Client: One residue stands out on this target, the molybdopterin synthase sulfur carrier subunit: an arginine in a loop, offering positive charge beside greasy strands. What are we working with?

Consultant: A small protein that carries sulfur for building the molybdenum cofactor, and a nanobody meant to grip it. Residues are numbered straight along each chain as shown, not by an antibody scheme.

Target sequence: MNRIKILFFATLRERAGVKSLELDIPSDMTVEGLKEKLSTDYPNLKASMHAVILTVNREYSFEEAVIPPNAEIGLFPPVSGG

Starting binder sequence: QVQLVESGGGLVQAGGSLRLSCAASGLTSIPDAMGWFRQAPGKEREFVAAILYGRIINYADSVKGRFTISRDNSKNTQYLQMNSLKPEDTAVYYCAADVFDPGDPDKGDYYWGQGTQVTVSS

The predicted pose of the binder on its target:
């Protein structure tokens, strides 16, 4: 299990109900896996997860990327403000 | 005290162009995210464009290919070039900045400007 921190930017904070959170994830979890987990744990985020911009340690990332230990994940709003 | 001041709004014909500016003062560092939102009457505020960590540019699908966000670090000023404007782009445009506290992201500050009106006539 690896500890990570997730930062919710702008309108995603309202949907998540928090500015940030910390969680433990499997060491082999990918960006895609994290999006699925967040969609399940925070249903109000589910509609947004298809189009969010996700950063890992302040770098743009892709679905297949494995999330490193102690990662800082940034989540930025999709195409519409709702 | 951080302040964001928008300018460059106005009335323009469909197909025209406007350039919005957001001048930031009181910032001690580059914001973690800085960009633009807009709100039309009777609608929710929606995302338009942002520069993330000073380098990653993101646009709403409705403006891609028409709007360009840029930054002049020497002036602490961000610009939104809006081309091929449509009546549905009519809204109050807000500059926003997200500055996380390095020691505690939950304590970071989120700043809005007062807004600038953009009206696109048919």
């Amino acid at each position: 299990m690896n500890r990570i921190k997730i930062l919710f930017f702008a309108t995603l904070r309202e949907r998540a109900g928090v500015k940030s959170l910390e969680l433990d994830i499997p060491s082999d979890m990918t960006v895609e896996g994290l999006k699925e987990k967040l969609s399940t744990d925070y249903p109000n985020l589910k509609a947004s997860m298809h189009a969010v911009i996700l950063t890992v340690n302040r770098e743009y990332s892709f679905e297949e990327a494995v999330i490193p230990p102690n990662a800082e994940i940034g989540l930025f709003p999709p195409v519409s403000g709702g | 005290q951080v302040q964001l001041v928008e300018s460059g709004g106005g009335l323009v014909q469909a197909g025209g162009s406007l350039r919005l500016s957001c001048a930031a003062s009181g910032l001690t560092s580059i914001p973690d995210a800085m960009g633009w939102f807009r709100q039309a009457p009777g609608k929710e505020r929606e995302f338009v464009a942002a520069i993330l960590y000073g380098r990653i540019i993101n646009y709403a699908d409705s403006v891609k290919g028409r709007f360009t966000i840029s930054r002049d670090n020497s002036k602490n000023t961000q610009y939104l070039q809006m081309n091929s404007l449509k009546p549905e782009d009519t809204a109050v445009y807000y500059c926003a900045a997200d500055v996380f506290d390095p020691g505690d992201p939950d304590k970071g500050d989120y700043y809005w400007g007062q807004g600038t009106q953009v009206t696109v006539s048919s």

Client: So that arginine is the target's Arg58. What meets it?

Consultant: In the starting model, the binder's Asp32 in CDR1 forms a salt bridge with it, Tyr53 in CDR2 packs against it, and the side chain of Arg55, also CDR2, hydrogen-bonds to its backbone. Nearby, the target's Phe9, Ile53 and Phe76 offer nonpolar surface. Everything here, structures and verdicts alike, is computed; no affinity has been measured.

Client: The first trial pairs two mutations, Asn58 to Met in CDR2 and Asp106 to Glu in CDR3. Asn58 packs on the target's Ile53, and Asp106 uses its backbone to hydrogen-bond to Lys19. How does this variant fare against the target compared with the current lead, our starting design?

Consultant: It is predicted to fare about equally, so the lead stays. Met58 keeps Ile53 and adds Val79 in a neighboring loop, while Glu106 keeps the backbone bond to Lys19. The contacts don't explain why the extra nonpolar reach brings no gain.

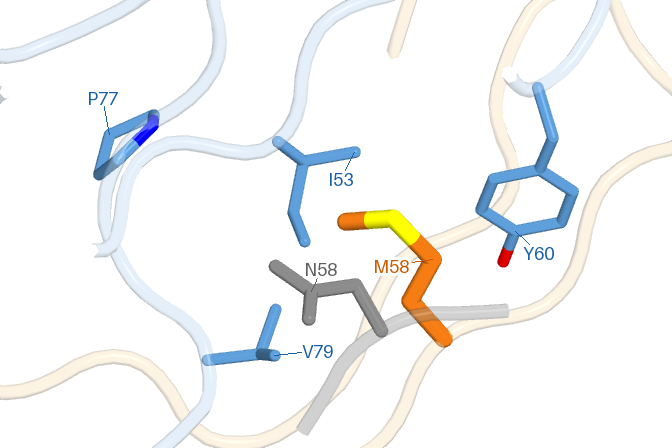
Asn58 to Met beside the target's Ile53, Tyr60, Pro77 and Val79, with the old side chain in gray, the new one in orange and the target's residues in blue. Throughout, dashed lines are the polar contacts of just the one model drawn; a bond that most other predictions lack is treated as absent in the text.

Client: Next, Tyr53 to Phe in CDR2 with Gly108 to Ala in CDR3. Tyr53 packs on the target's Thr55, Arg58 and Phe76; Gly108 gives a backbone hydrogen bond to Lys19. Does the pair sacrifice predicted binding strength?

Consultant: No, predicted strength is preserved, and the lead is unchanged. Phe53 keeps its neighbors and also meets Phe9, and Ala108 keeps its backbone bond. The likely reason is that both changes are small: one removes a hydroxyl, the other adds a methyl.

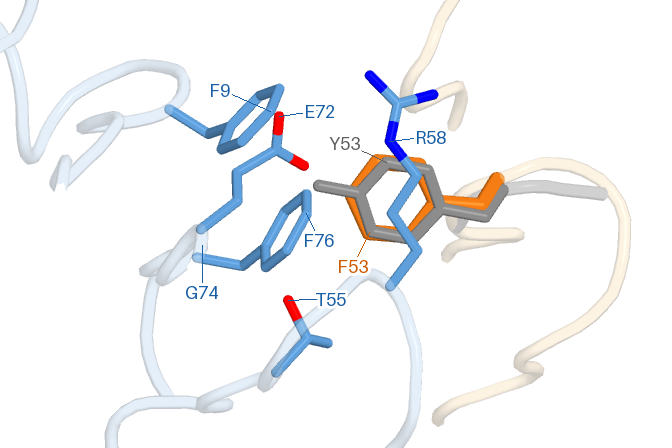
Tyr53 to Phe, with the target's Phe9, Thr55, Arg58, Glu72, Gly74 and Phe76.

Client: Then Asn58 to Gln, together with Asp106 to Leu. The old residues are the same pair as in the first trial, on Ile53 and Lys19. What consequence does this have for the predicted binding?

Consultant: None to speak of; binding is modelled as unchanged, and the lead stays. Gln58 still packs on Ile53, but Leu106 has little left of the contact with Lys19. Perhaps that backbone bond contributes little here, though a paired trial can't settle it.

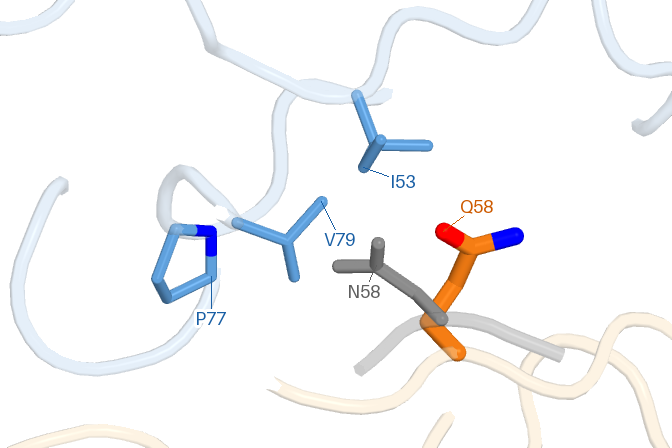
Asn58 to Gln, with the target's Ile53, Pro77 and Val79.

Client: Now a single mutation, Leu52 to Gly in CDR2. Leu52 packs on the target's Ile53 and Phe76, both on strands. How would the change alter the predicted interaction?

Consultant: It would weaken it, according to the predictions, and the lead stays. The model can't place Gly52 with confidence, so there are no new contacts to read. A plausible reason is that glycine has no side chain to cover that nonpolar surface.

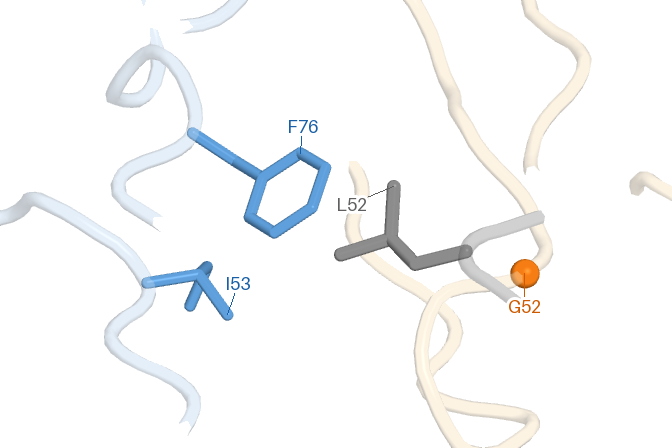
Leu52 to Gly, laid onto the earlier design's pose, with the target's Ile53 and Phe76.

Client: Tyr53 to Phe again, this time alone. The tyrosine still sits on Thr55, Arg58 and Phe76. Is this variant predicted to be the better binder?

Consultant: No, predicted comparable, so the lead remains. Phe53 again keeps those contacts and adds Phe9. The aromatic ring seems to matter more than the hydroxyl, which goes without a visible penalty.

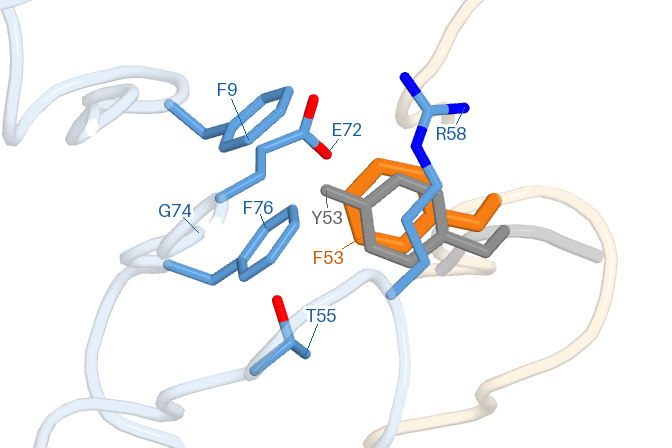
Tyr53 to Phe as a single mutation, with the target's Phe9, Thr55, Arg58, Glu72, Gly74 and Phe76.

Client: Two CDR2 mutations follow, Leu52 to Ile and Asn58 to Gly. Leu52 covers Ile53 and Phe76, and Asn58 also packs on Ile53. How does the variant fare beside the current lead?

Consultant: About equally, by prediction, and the lead holds. Ile52 keeps both of Leu52's contacts, while Gly58 has almost no hold on Ile53. Isoleucine is as large and nonpolar as leucine, which probably explains why position 52 copes.

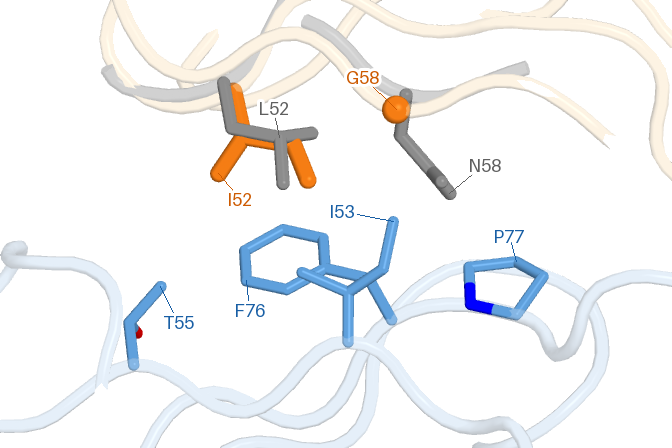
Leu52 to Ile and Asn58 to Gly, with the target's Ile53, Thr55, Phe76 and Pro77.

Client: Next come Asn58 to Tyr in CDR2 and Gly108 to Val in CDR3. Asn58 packs on Ile53, and Gly108 makes its backbone bond to Lys19. Does this sacrifice predicted strength?

Consultant: No, predicted strength improves, and this becomes the current lead. Tyr58 packs on Ile53, Tyr60 and Val79, whereas Val108 has only a faint contact with Lys19. The larger aromatic side chain is the likelier source of the gain, but the two mutations were never tried apart.

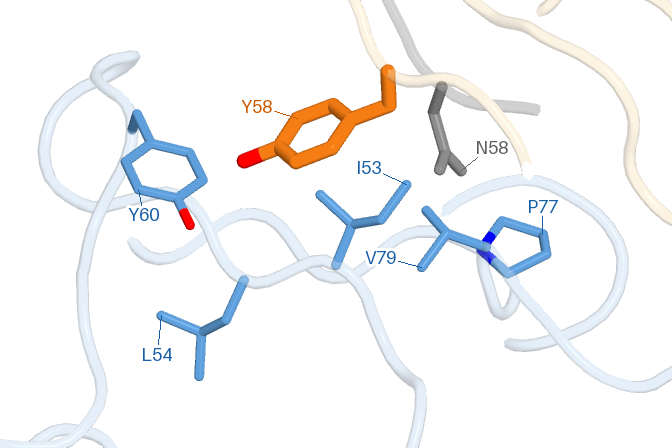
Asn58 to Tyr, with the target's Ile53, Leu54, Tyr60, Pro77 and Val79.

Client: On that new lead, Tyr53 to Leu is paired with Tyr58 to Phe. Tyr53 now packs on Phe9 as well as Thr55, Arg58 and Phe76; Tyr58 has the contacts you just gave. What consequence do the predictions show for binding?

Consultant: Binding becomes much weaker in the predictions, so the lead stays. Neither new side chain gets a trustworthy placement. Leucine lacks an aromatic ring, which may be the trouble at 53, but this pair alone can't separate the two positions.

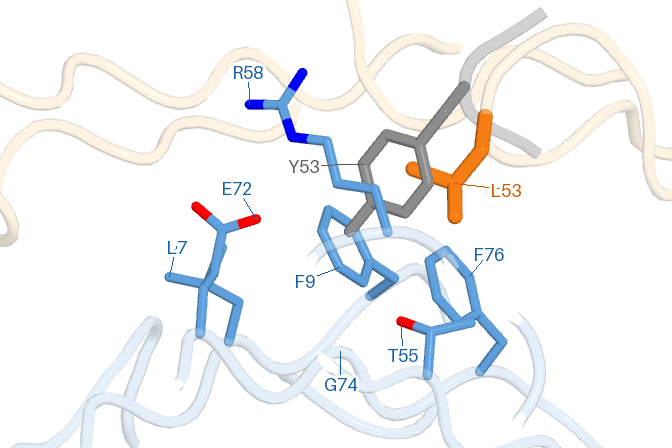
Tyr53 to Leu, with the target's Leu7, Phe9, Thr55, Arg58, Glu72, Gly74 and Phe76.

Client: Tyr53 to Phe, alone, on this newer lead. The tyrosine touches Phe9, Thr55, Arg58 and Phe76. How would the mutation change the predicted interaction?

Consultant: It likely wouldn't change it, and the lead stays. Phe53 packs on exactly the same target residues. As before, the ring appears to be enough without its hydroxyl.

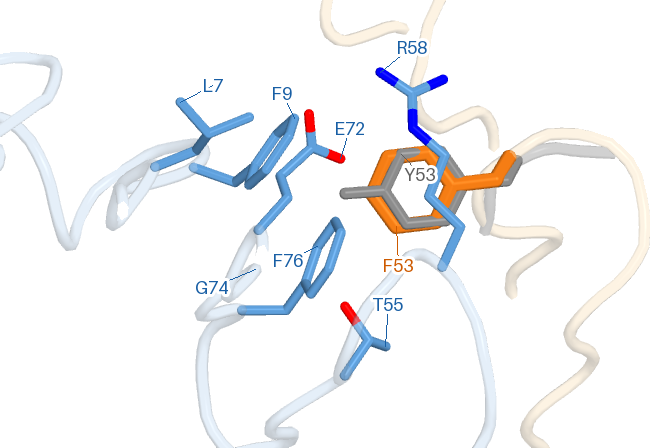
Tyr53 to Phe on the newer lead, with the target's Leu7, Phe9, Thr55, Arg58, Glu72, Gly74 and Phe76.

Client: Same position, same old contacts, but Tyr53 to His. Is that variant predicted to be the better binder?

Consultant: No, predicted far worse; the lead is kept. The modelled position of His53 is too uncertain to yield contacts. Histidine is aromatic too, but its ring is smaller and more polar, which may suit this largely nonpolar patch poorly.

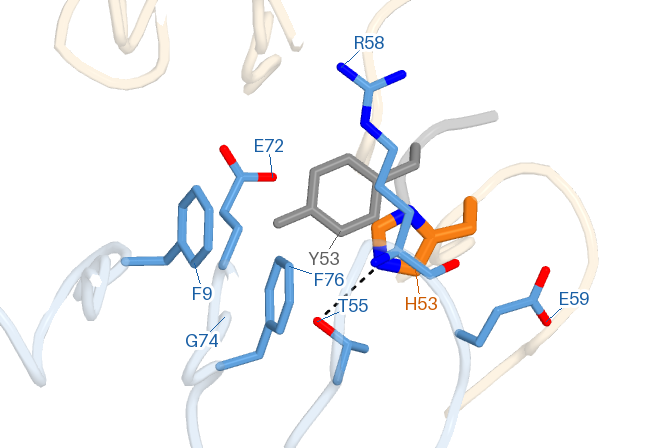
Tyr53 to His, with the target's Phe9, Thr55, Arg58, Glu59, Glu72, Gly74 and Phe76.

Client: Over to CDR3, with Phe100 to Met and Asp109 to Gln. Phe100 packs on the target's Leu7, Phe9, Arg13 and Lys19, while Asp109 forms salt bridges with Arg13 and Lys19. How does the variant fare against the current lead?

Consultant: It is predicted to fare worse, and the lead stays. Met100 keeps only Leu7, and Gln109 has just a slight contact with Arg13, although Asp106 gains a hydrogen bond to Ser20. Gln109 has no charge to pair with those basic residues, a probable cost, but the share of each mutation is unknown.

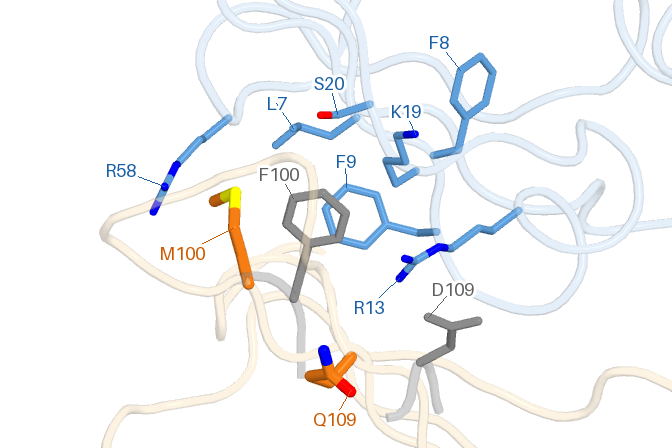
Phe100 to Met and Asp109 to Gln, with the target's Leu7, Phe8, Phe9, Arg13, Lys19, Ser20 and Arg58.

Client: Now Tyr53 to Leu without a partner. The tyrosine still covers Phe9, Thr55, Arg58 and Phe76. Does this sacrifice predicted strength?

Consultant: Yes, a large amount of it, by prediction, so the lead stays. Leu53 can't be positioned reliably either. This isolates the mutation: leucine at 53 is enough for a large predicted loss, and its missing aromatic ring is the likely reason.

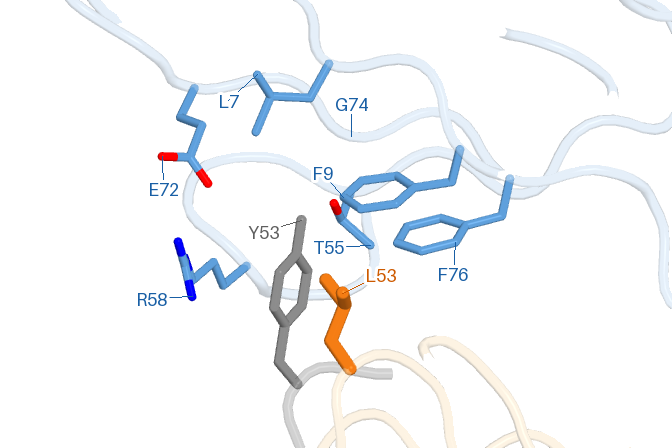
Tyr53 to Leu as a single mutation, with the target's Leu7, Phe9, Thr55, Arg58, Glu72, Gly74 and Phe76.

Client: Next, Asp32 to Glu in CDR1 with Tyr53 to Phe in CDR2. In this lead Asp32 packs on Phe9 but no longer shows its salt bridge with Arg58, and Tyr53 is as before. What consequence is predicted for binding?

Consultant: Binding becomes stronger in the predictions, and the pair is carried forward as the current lead. Glu32 keeps Phe9 and forms a salt bridge with Arg58; Phe53 keeps the tyrosine's contacts. Since Phe53 alone left this same lead level, the glutamate probably matters, perhaps by pairing its charge with Arg58.

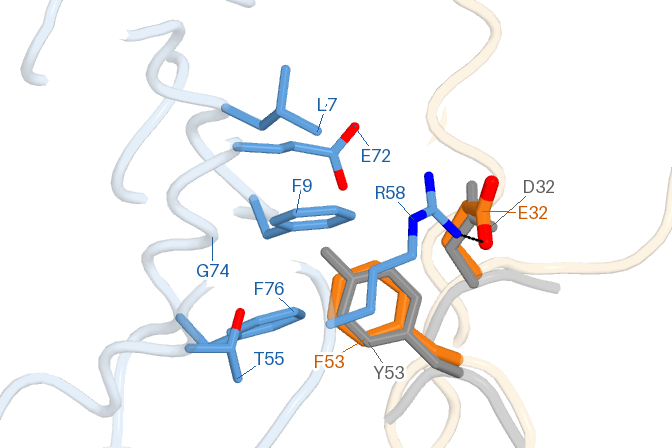
Asp32 to Glu and Tyr53 to Phe, with the target's Leu7, Phe9, Thr55, Arg58, Glu72, Gly74 and Phe76.

Client: Then Arg55 to Ala in CDR2 and Asp109 to Trp in CDR3. Arg55 hydrogen-bonds through its side chain to Arg58's backbone and forms a salt bridge with Glu59; Asp109 pairs with Arg13 and Lys19. How would this change the predicted interaction?

Consultant: It would weaken it greatly, so the lead stays. No dependable contacts can be read for either replacement. Both mutations remove a charge that faces opposite charge on the target, a likely reason, though the trial doesn't say which loss weighs more.

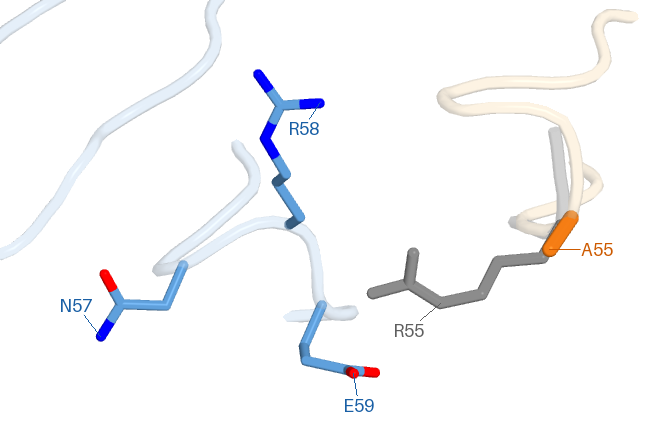
Arg55 to Ala, laid onto the earlier design's pose, with the target's Asn57, Arg58 and Glu59.

Client: Back to CDR1 for Ala33 to Phe, on its own. Ala33 is a small side chain packing on the target's Phe76. Is this predicted to be the better binder?

Consultant: Yes, predicted far better, and it becomes the current lead. Phe33 packs on Ala10, Phe76 and Pro77, and the binder's framework residues Phe37 and Phe47 also reach Pro77. Some contacts go, including Phe53 with Phe9. The larger nonpolar side chain probably covers more of this greasy surface.

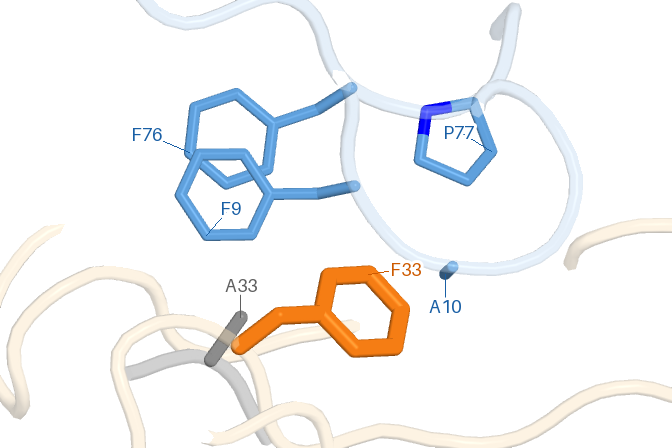
Ala33 to Phe, with the target's Phe9, Ala10, Phe76 and Pro77.

Client: With Phe33 in place, the next mutation is Glu32 to Asp, which restores the starting residue. Glu32 now packs on Phe9 but has lost its salt bridge with Arg58. How does the variant fare against the current lead?

Consultant: It is predicted to fare better, and becomes the current lead. Asp32 packs on Phe9 and regains the salt bridge with Arg58; elsewhere, Asp106 gains a hydrogen bond to Ser20. In both trials at 32, the favored acid is the one modelled in a salt bridge with Arg58, so that pairing may matter more than the acid's length.

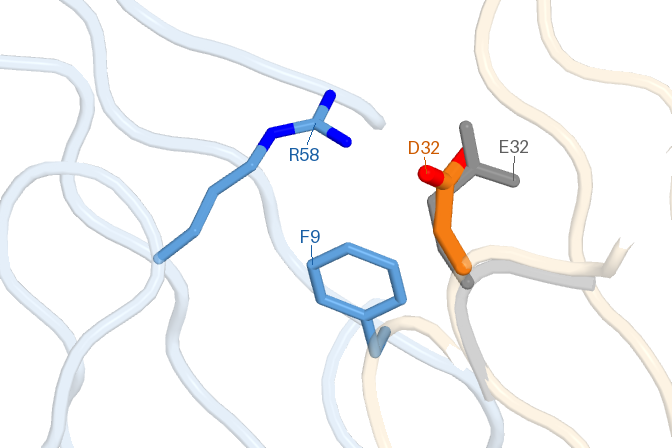
Glu32 to Asp, with the target's Phe9 and Arg58.

Client: Two more together: Ile56 to Val in CDR2 and Asp98 to Glu in CDR3. Ile56 packs on Tyr60. Asp98 packs on Phe9, hydrogen-bonds through its side chain to Ala10's backbone, and forms a salt bridge with Arg13. Does this sacrifice predicted strength?

Consultant: Yes, heavily, by prediction, and the lead stays. Neither replacement settles into a believable position. Glutamate keeps the charge but is longer, so it may not fit Asp98's place; still, the valine was changed too, and the loss can't be assigned.

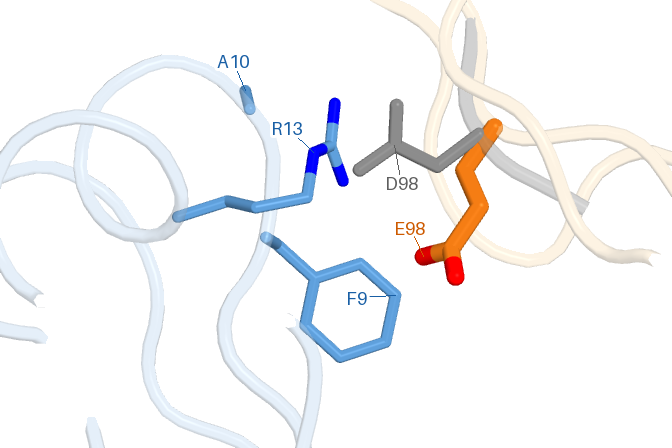
Asp98 to Glu, laid onto the earlier design's pose, with the target's Phe9, Ala10 and Arg13.

Client: Leu52 to Val, alone. In this lead Leu52 packs on Phe76. What consequence do the predictions give for binding?

Consultant: Binding becomes weaker in the predictions, so the lead stays. Val52 still packs on Phe76, but Phe37 loses Ala10 and Asp106 loses its bond to Ser20, while Phe53 and Phe100 pick up other contacts. Valine is smaller than leucine, which may leave this spot underfilled.

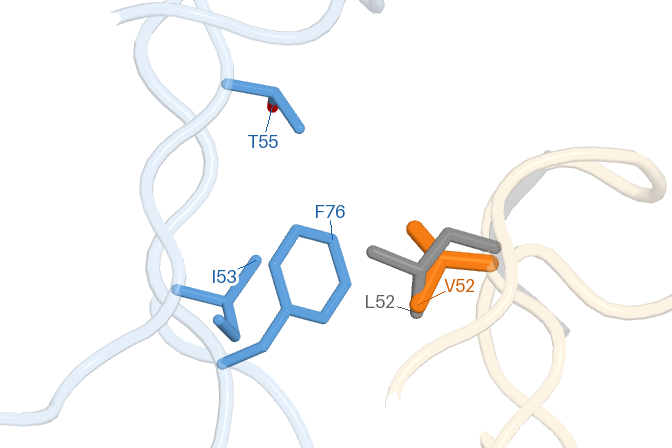
Leu52 to Val, with the target's Ile53, Thr55 and Phe76.

Client: And Leu52 to Tyr with Phe53 to Leu, both in CDR2? Leu52 packs on Phe76, and Phe53 on Thr55, Arg58 and Phe76. How would they change the predicted interaction?

Consultant: They would weaken it greatly, and the lead stays. Tyr52 keeps Phe76 and hydrogen-bonds through its side chain to Pro77's backbone, but Leu53 loses Thr55, and framework contacts with Ala10, Thr11 and Pro77 disappear. Losing the aromatic ring at 53 is a likely part of it, as before; Tyr52's share is unclear.

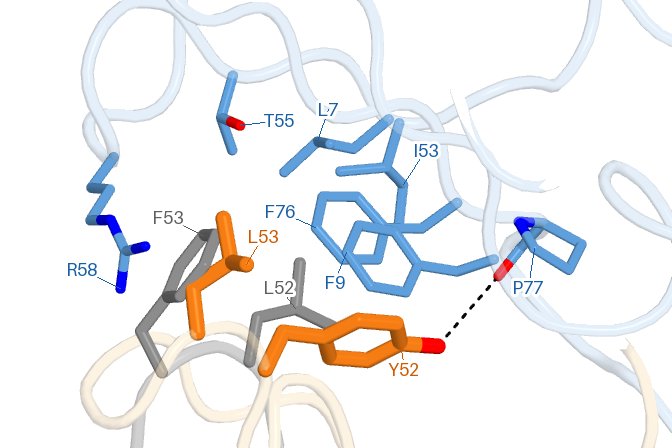
Leu52 to Tyr and Phe53 to Leu, with the target's Leu7, Phe9, Ile53, Thr55, Arg58, Phe76 and Pro77.

Client: Which design finishes best?

Consultant: The one with Phe33, Phe53, Tyr58 and Val108, and with Asp32 back as it began. It is predicted to be far better than the starting design.

Final binder sequence: QVQLVESGGGLVQAGGSLRLSCAASGLTSIPDFMGWFRQAPGKEREFVAAILFGRIIYYADSVKGRFTISRDNSKNTQYLQMNSLKPEDTAVYYCAADVFDPGDPDKVDYYWGQGTQVTVSS

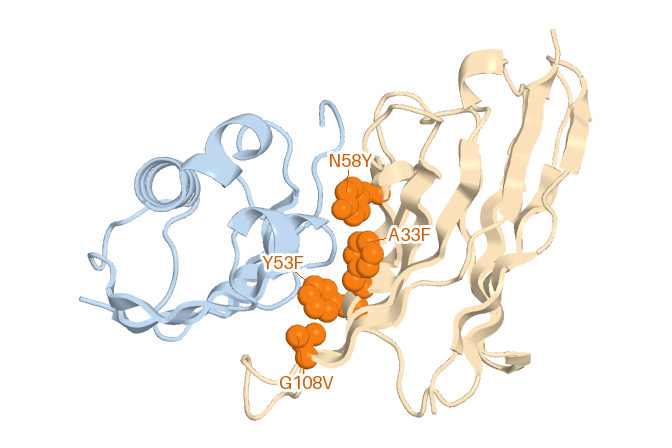
The whole final complex, target in pale blue and binder in pale orange, with the side chains that differ from the start shown as orange spheres.

Client: So what does this target want from a binder?

Consultant: The predictions favor aromatic, nonpolar cover over Phe76 and its surroundings, framed by well-placed charges. Position 33 gives the clearest gain: a large aromatic side chain against Ala10, Phe76 and Pro77. Position 53 wants a phenylalanine or tyrosine ring; avoid leucine and histidine. Position 52 wants leucine, and isoleucine seems tolerated, but glycine and valine are too small.

Client: And the charges?

Consultant: Keep an acid at 32 that can pair with Arg58; aspartate is favored once Phe33 is present. Keep Arg55 for Glu59 and Arg58's backbone, Asp98 for Arg13 and Ala10's backbone, and Asp109 as a partner for basic residues. Those last three are cautious advice, because each was changed only alongside another residue. The same doubt covers Ile56 and Phe100, which are best left alone.

Client: What about 58, 106 and 108?

Consultant: Position 58 tolerates methionine, glutamine and glycine without a predicted gain. Tyrosine there comes with an improvement, and in the final model it packs on Ile53, Phe76 and Val79, but Val108 arrived with it, so the credit stays open. Positions 106 and 108 look forgiving in the changes tried, again only in pairs. The predictions favor spending effort on the aromatic core first, and leaving the charged contacts around it intact.